The target was an archaeal hydrogenase formation chaperone of the HypC/HybG/HupF family.

Target sequence: MCLAIPGKIIKIDGDTATIDYDGITKTAKITLITPKIGDHVLVHAGFAIEILKNKEKTNKLLENINDNK

Starting minibinder sequence: SLREVLRSVQRLQRRVQEILEKRPEDESDEEFARKIRRAVEEVAREASDSAARDFMRSLIRQVAAAGEMSAESVREFLSILERIARALERRLS

This is the structural model for those sequences.
Amino acid sequence: MCLAIPGKIIKIDGDTATIDYDGITKTAKITLITPKIGDHVLVHAGFAIEILKNKEKTNKLLENINDNK
Amino acid sequence: SLREVLRSVQRLQRRVQEILEKRPEDESDEEFARKIRRAVEEVAREASDSAARDFMRSLIRQVAAAGEMSAESVREFLSILERIARALERRLS
């Protein structure tokens, strides 16, 4: 089972957000937190679960994904 | 309601922790995954409102997609449930 994955909110439509994962988009529910367009969030089971507001935390997660270039 | 989602997450945490603690050493990862899926399904059935049921159904889909679960994978799942519970607690406070 995978850990939560980070993505960027690019659109909000009610309780559903469109999340960008480096060019691939998928929707997620935003009923557990209150994010804004432009926020980076962790997503698990189709729900956004945490807003990534710390630059170090966000950069570390993104670098781990990008290390597999 | 968010309180009912939190209550469901907490029930699931307790049940999954118990399954992990009581795991026989000779149990396959497939059998282990079945126990975890059953726990998620039981908590989903007990959920009292639609928000809690919808959230639990999403977990059922994710666990079913896994197929097999190691003890390490279940510990990761518990860690994610803890993060969800903390997010809900912050929202409700």

All structures and binding outcomes described here were computed, not measured.

The first variant combined Q13R in binder helix 1, A51L in helix 3, and E76M and F77Y in helix 4. The starting design could not be placed reliably on the target, so the original contacts were unknown. With these substitutions, predicted binding came out stronger, and the variant became the template for further changes. L51 packed against target L32 and M76 against target L3, Y77 grazed target L3 and H44, and R13 had no consistent partner. The added nonpolar contacts probably helped, although no substitution was tested alone.

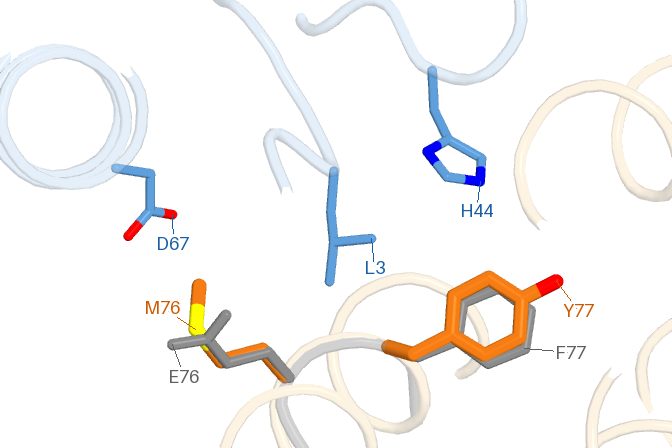
E76M and F77Y near target L3, H44 and D67, with the earlier binder superposed on the new pose, old side chains in gray, new ones in orange and target residues in blue. Throughout, dashed lines are the polar contacts of just the one model drawn; the text goes by what most predictions agree on, which may be fewer bonds.

E18R changed a helix 1 residue with no regular target contact, while I84E replaced a helix 4 side chain resting on target I49. The variant was predicted to come out far behind the template, and no reliable complex emerged. Placing a carboxylate against a hydrophobic side chain was the likelier cause.

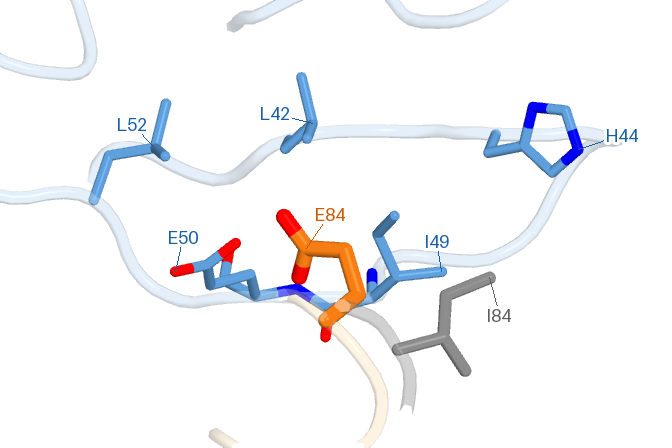
I84E superposed on the template pose, near target L42, H44, I49 and E50.

I80V shortened a helix 4 residue that lay against target L3 and H44. After this substitution, the binder was expected to hold the target about as tightly as the template, which was retained. V80 kept both contacts, although binder Q62 left target H44. The missing methyl group seemed to matter little.

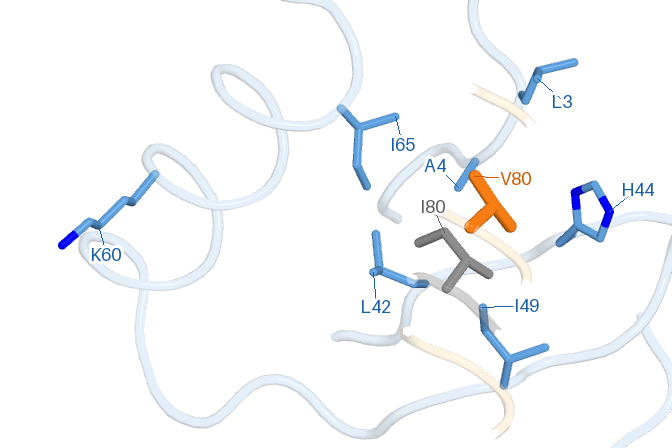
I80V among target residues including L3, A4 and H44.

L2W enlarged a helix 1 residue that packed against target L32. Modeling suggested that the binder lost affinity, and its position on the target became uncertain. The indole ring may have been too bulky for a site that accommodated leucine.

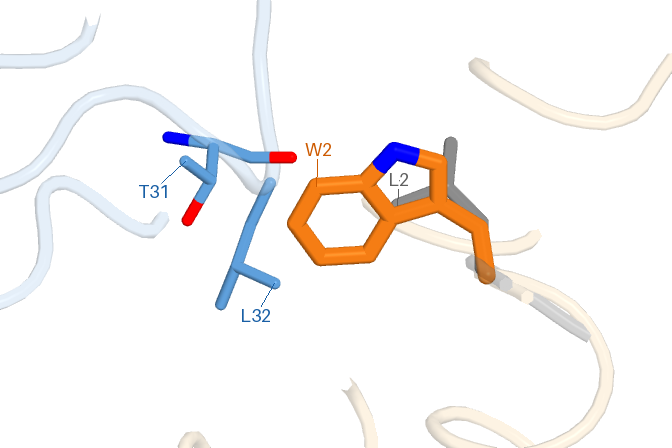
L2W superposed on the template pose, beside target T31 and L32.

L51M and S58V altered helix 3, where L51 contacted target L32 and S58 sat against target A45 and F47. Carrying both, the modeled complex appeared less stable than that of the template, and it had no well-defined arrangement. Branched valine may have crowded its site, or flexible methionine may have fitted less well than leucine; the effects could not be separated.

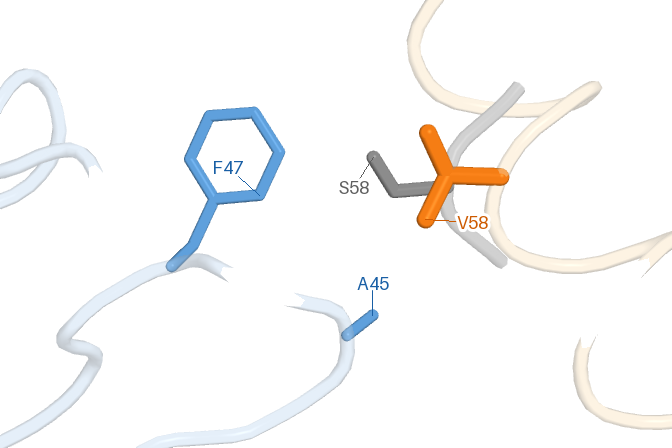
S58V beside target A45 and F47.

A87T added a hydroxyl and a methyl group to a helix 4 residue that only brushed target I49. With A87T, computed binding came out stronger, and this variant became the template. T87 formed a hydrogen bond to the backbone of target I49, while binder Q62 lost its packing against target H44. Pairing a hydroxyl with an available backbone group on a target strand plausibly explained the gain.

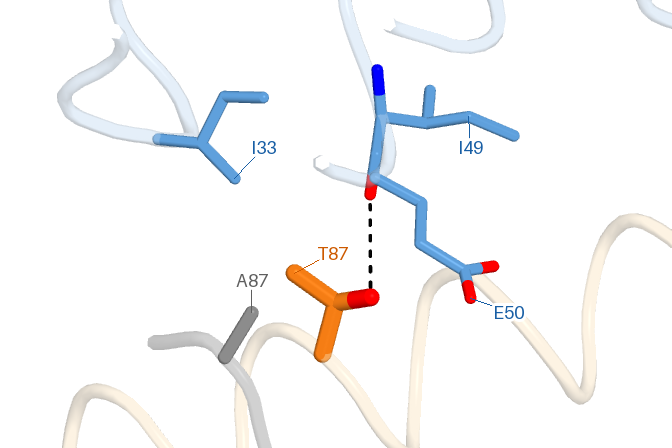
A87T near target I33, I49 and E50.

L88F changed the next residue in helix 4, which made slight contact with target L32. The prediction put this variant far behind the template. F88 packed against target L32, but binder L2 lost its contact there and binder M76 left target N68. Binder T87 also exchanged its bond to the target I49 backbone for one to target E50. The ring apparently gained its contact by displacing more useful ones.

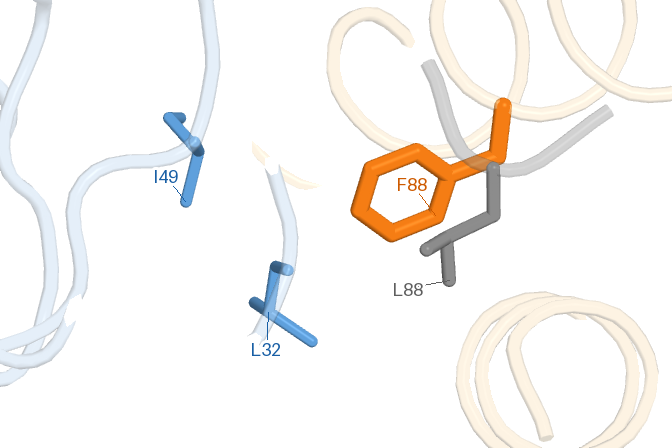
L88F near target L32 and I49.

D54E and L59N were introduced together in helix 3. D54 had formed a salt bridge with target K29, and L59 had lightly touched target H44 and A45. After these substitutions, the binder was predicted to hold the target far more tightly, and both were carried into the template. E54 kept the salt bridge and also packed against target F47, while N59 hydrogen-bonded to target H44. Elsewhere, binder F55 reached target H44, binder Q62 bonded to the backbone of target A45, and binder A66 met target M1. A longer acidic side chain and a polar partner for the histidine may together have seated the helix better.

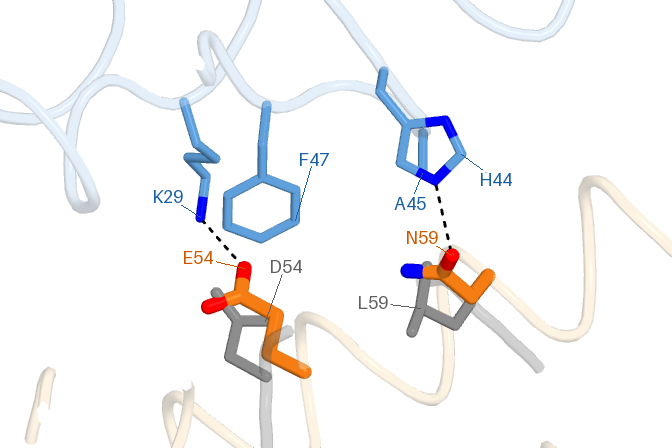
D54E and L59N with target K29, H44, A45 and F47.

The next variant carried L51A, F55V and S58T, all in helix 3. L51 had contacted target L32, F55 had spanned target L32, H44 and F47, and S58 had touched target A45 and F47. Modeling suggested a large loss of affinity. A51 had no lasting contact, and V55 reached only target F47. T58 kept the serine's contacts and bonded to the target A45 backbone, and binder L88 gained packing on target L32. However, binder V5, Y77 and R91 lost contacts with target L32, L3 and T34, respectively. Shrinking two hydrophobic side chains probably cost more than the new interactions returned.

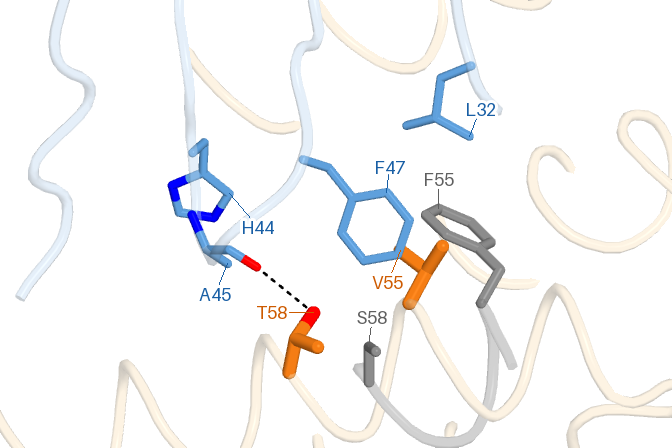
F55V and S58T with target L32, H44, A45 and F47.

L2V and E54V placed valine at a helix 1 position touching target L32 and a helix 3 position engaging target K29 and F47. With this pair, predicted binding came out weaker than for the template. V2 merely grazed target T31 and V54 target F47, and the salt bridge was gone. Among other shifts, binder F55 left target H44 and binder R91 lost its bond to target T34. Valine seemed to lack the reach, and at position 54 the charge, of the residues it replaced.

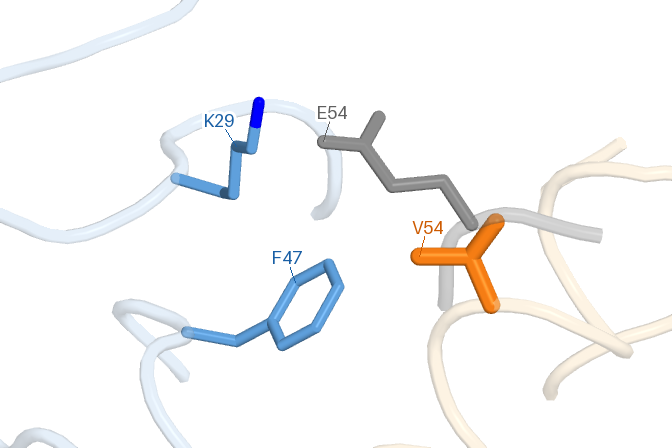
E54V beside target K29 and F47.

N59A and A66K in helix 3 were combined with R83G in helix 4. N59 had bonded to target H44, A66 had touched target M1, and R83 had packed against target L42 while forming a salt bridge with target E50. Carrying these changes, the computed complex appeared far less stable than that of the template, and the binder could not be placed with confidence. Removing two polar anchors was a plausible cause, though glycine could also have loosened the helix and lysine could have fitted poorly.

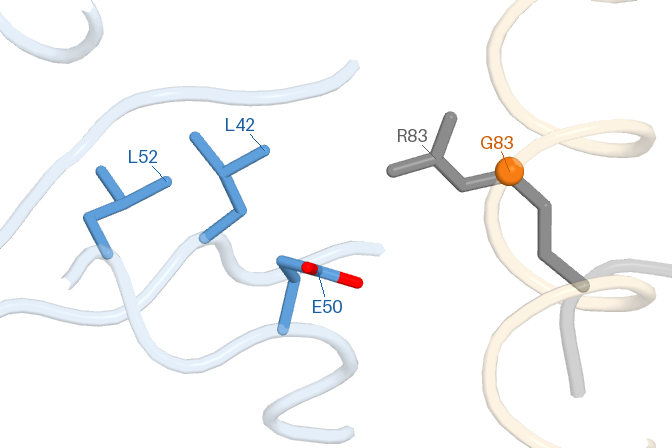
R83G near target L42, E50 and L52.

F55V was next paired with Q62R in helix 3. F55 had covered target L32, H44 and F47, while Q62 had packed against target A45 and bonded to the backbones of target C2, L3 and A45. This variant was expected to fall far behind the template, and it yielded no dependable binding geometry. Both variants containing F55V had thus fared badly, suggesting a need for the aromatic ring, although the long, charged arginine may also have contributed.

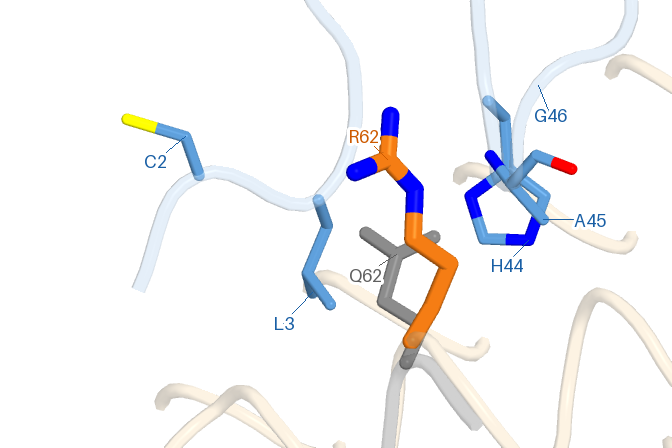
Q62R superposed on the template pose, near target C2, L3, H44 and A45.

E54Y, Q62E and M69G changed the helix 3 partner of target K29 and F47, the glutamine bonded to the target backbone, and a loop residue that skimmed target M1. After these substitutions, the modeled binder held the target more loosely than the template did. Y54 packed against target K29 and F47 without a salt bridge, E62 kept only its packing on target A45, and G69 made no persistent contact. Binder S58 left target F47, while binder L88 settled against target L32. The lost charge pair, or a new charge in largely nonpolar surroundings, could have accounted for the decline.

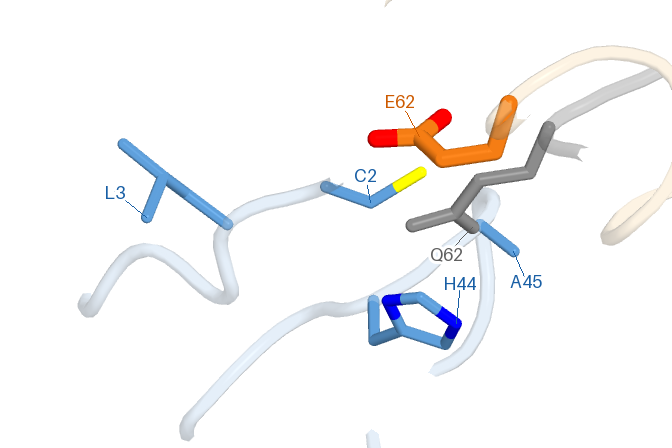
Q62E with target C2, L3, H44 and A45.

A66M in helix 3, M69W in the following loop and L88Y in helix 4 each added bulk. A66 had packed against target M1, whereas M69 and L88 had only marginal contact with target M1 and L32, respectively. Modeling suggested that the binder lost affinity. M66 touched target M1 and L3, W69 found no regular partner, and Y88 packed against target L32 and bonded to the target I49 backbone. Packing shifted elsewhere, and binder T87 and R91 lost their bonds to target I49 and T34. As with L88F, an aromatic residue at position 88 may have disturbed the neighboring threonine.

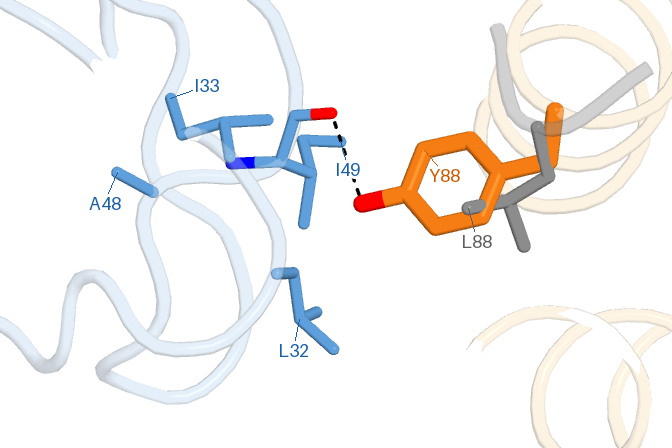
L88Y near target L32, I33, A48 and I49, with the template binder superposed on the new pose.

E72A removed a charge from a helix 4 position that had no sustained target contact. Carrying E72A, the predicted complex appeared about as stable as that of the template, and the substitution was not kept. A72 likewise stayed clear of the target, which probably explained the neutral result, although binder M76 gained packing on target L3.

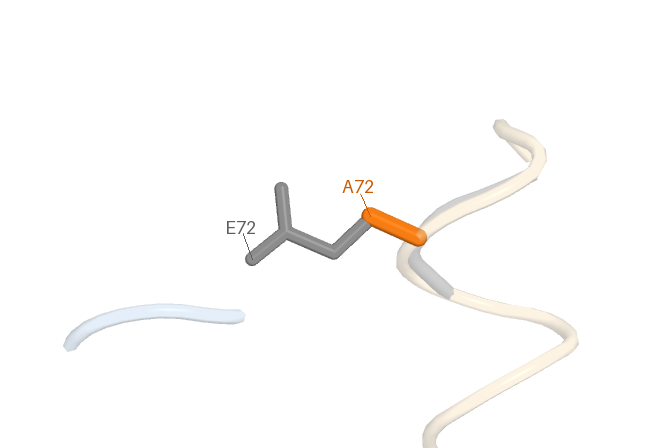
E72A with the template binder superposed on the new pose and no target residue close enough to show.

S58A and Q62M in helix 3 were combined with I84V in helix 4. S58 had rested on target A45 and F47, Q62 had bonded to the backbones of target C2, L3 and A45, and I84 had contacted target H44 and I49. With these substitutions, predicted binding came out stronger than for the template, and all were kept. A58 preserved the serine's contacts, M62 packed against target L3 and H44, and V84 retained target I49. Nonpolar packing may have compensated for the glutamine's hydrogen bonds at a lower cost of shedding water, but individual contributions were not resolved.

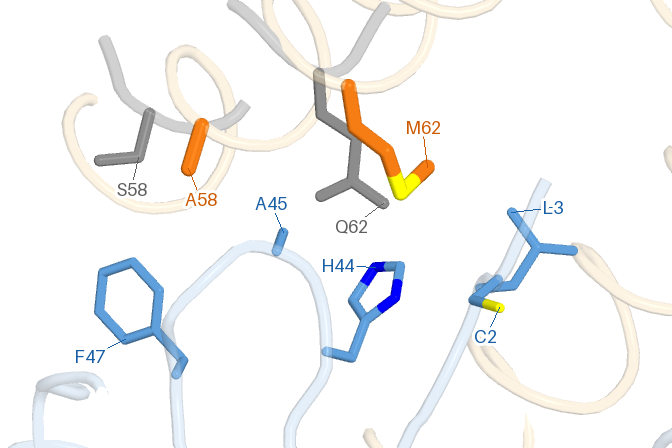
Q62M and S58A with target C2, L3, H44, A45 and F47.

This last variant was the best overall and was predicted to bind far more strongly than the starting design. It carried Q13R, A51L, D54E, S58A, L59N, Q62M, E76M, F77Y, I84V and A87T.

Final sequence: SLREVLRSVQRLRRRVQEILEKRPEDESDEEFARKIRRAVEEVAREASDSLAREFMRANIRMVAAAGEMSAESVRMYLSILERVARTLERRLS

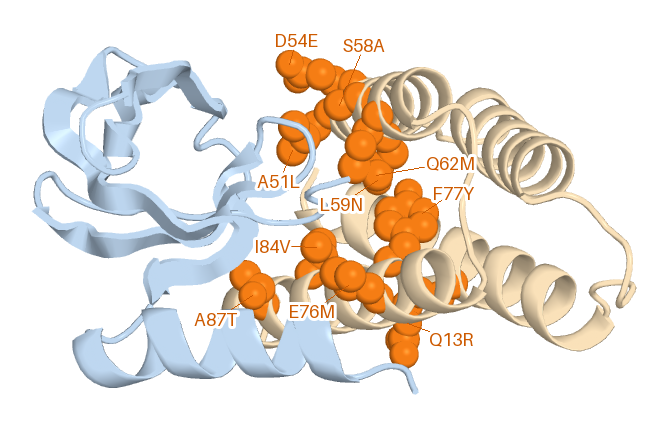
The final complex, with the target in pale blue, the binder in pale orange and side chains that differ from the start as orange spheres.

Overall, the predictions favored a mostly hydrophobic face on binder helices 3 and 4, supported by the start of helix 1. Aliphatic binder residues L2, V5 and L51 gathered around target L32, and aromatic F55 spanned target L32, H44 and F47. A small residue at binder position 58 suited target A45 and F47, and an aliphatic one at position 84 suited target I49. Binder M62, A66, M69, M76, Y77 and I80 together covered target M1, L3, A4 and H44.

The favored polar residues on the binder each had a specific partner: E54 and R83 formed salt bridges with target K29 and E50, N59 bonded to target H44, T87 to the target I49 backbone, and R91 to target T34 and the target L32 backbone. The predictions disfavored aromatic bulk at binder positions 2 and 88. On the less direct evidence of combined substitutions, they also disfavored charge at positions 62 and 84, β-branched residues at 58, smaller side chains at 51 and 55, and removal of the polar anchors at 54, 59 and 83.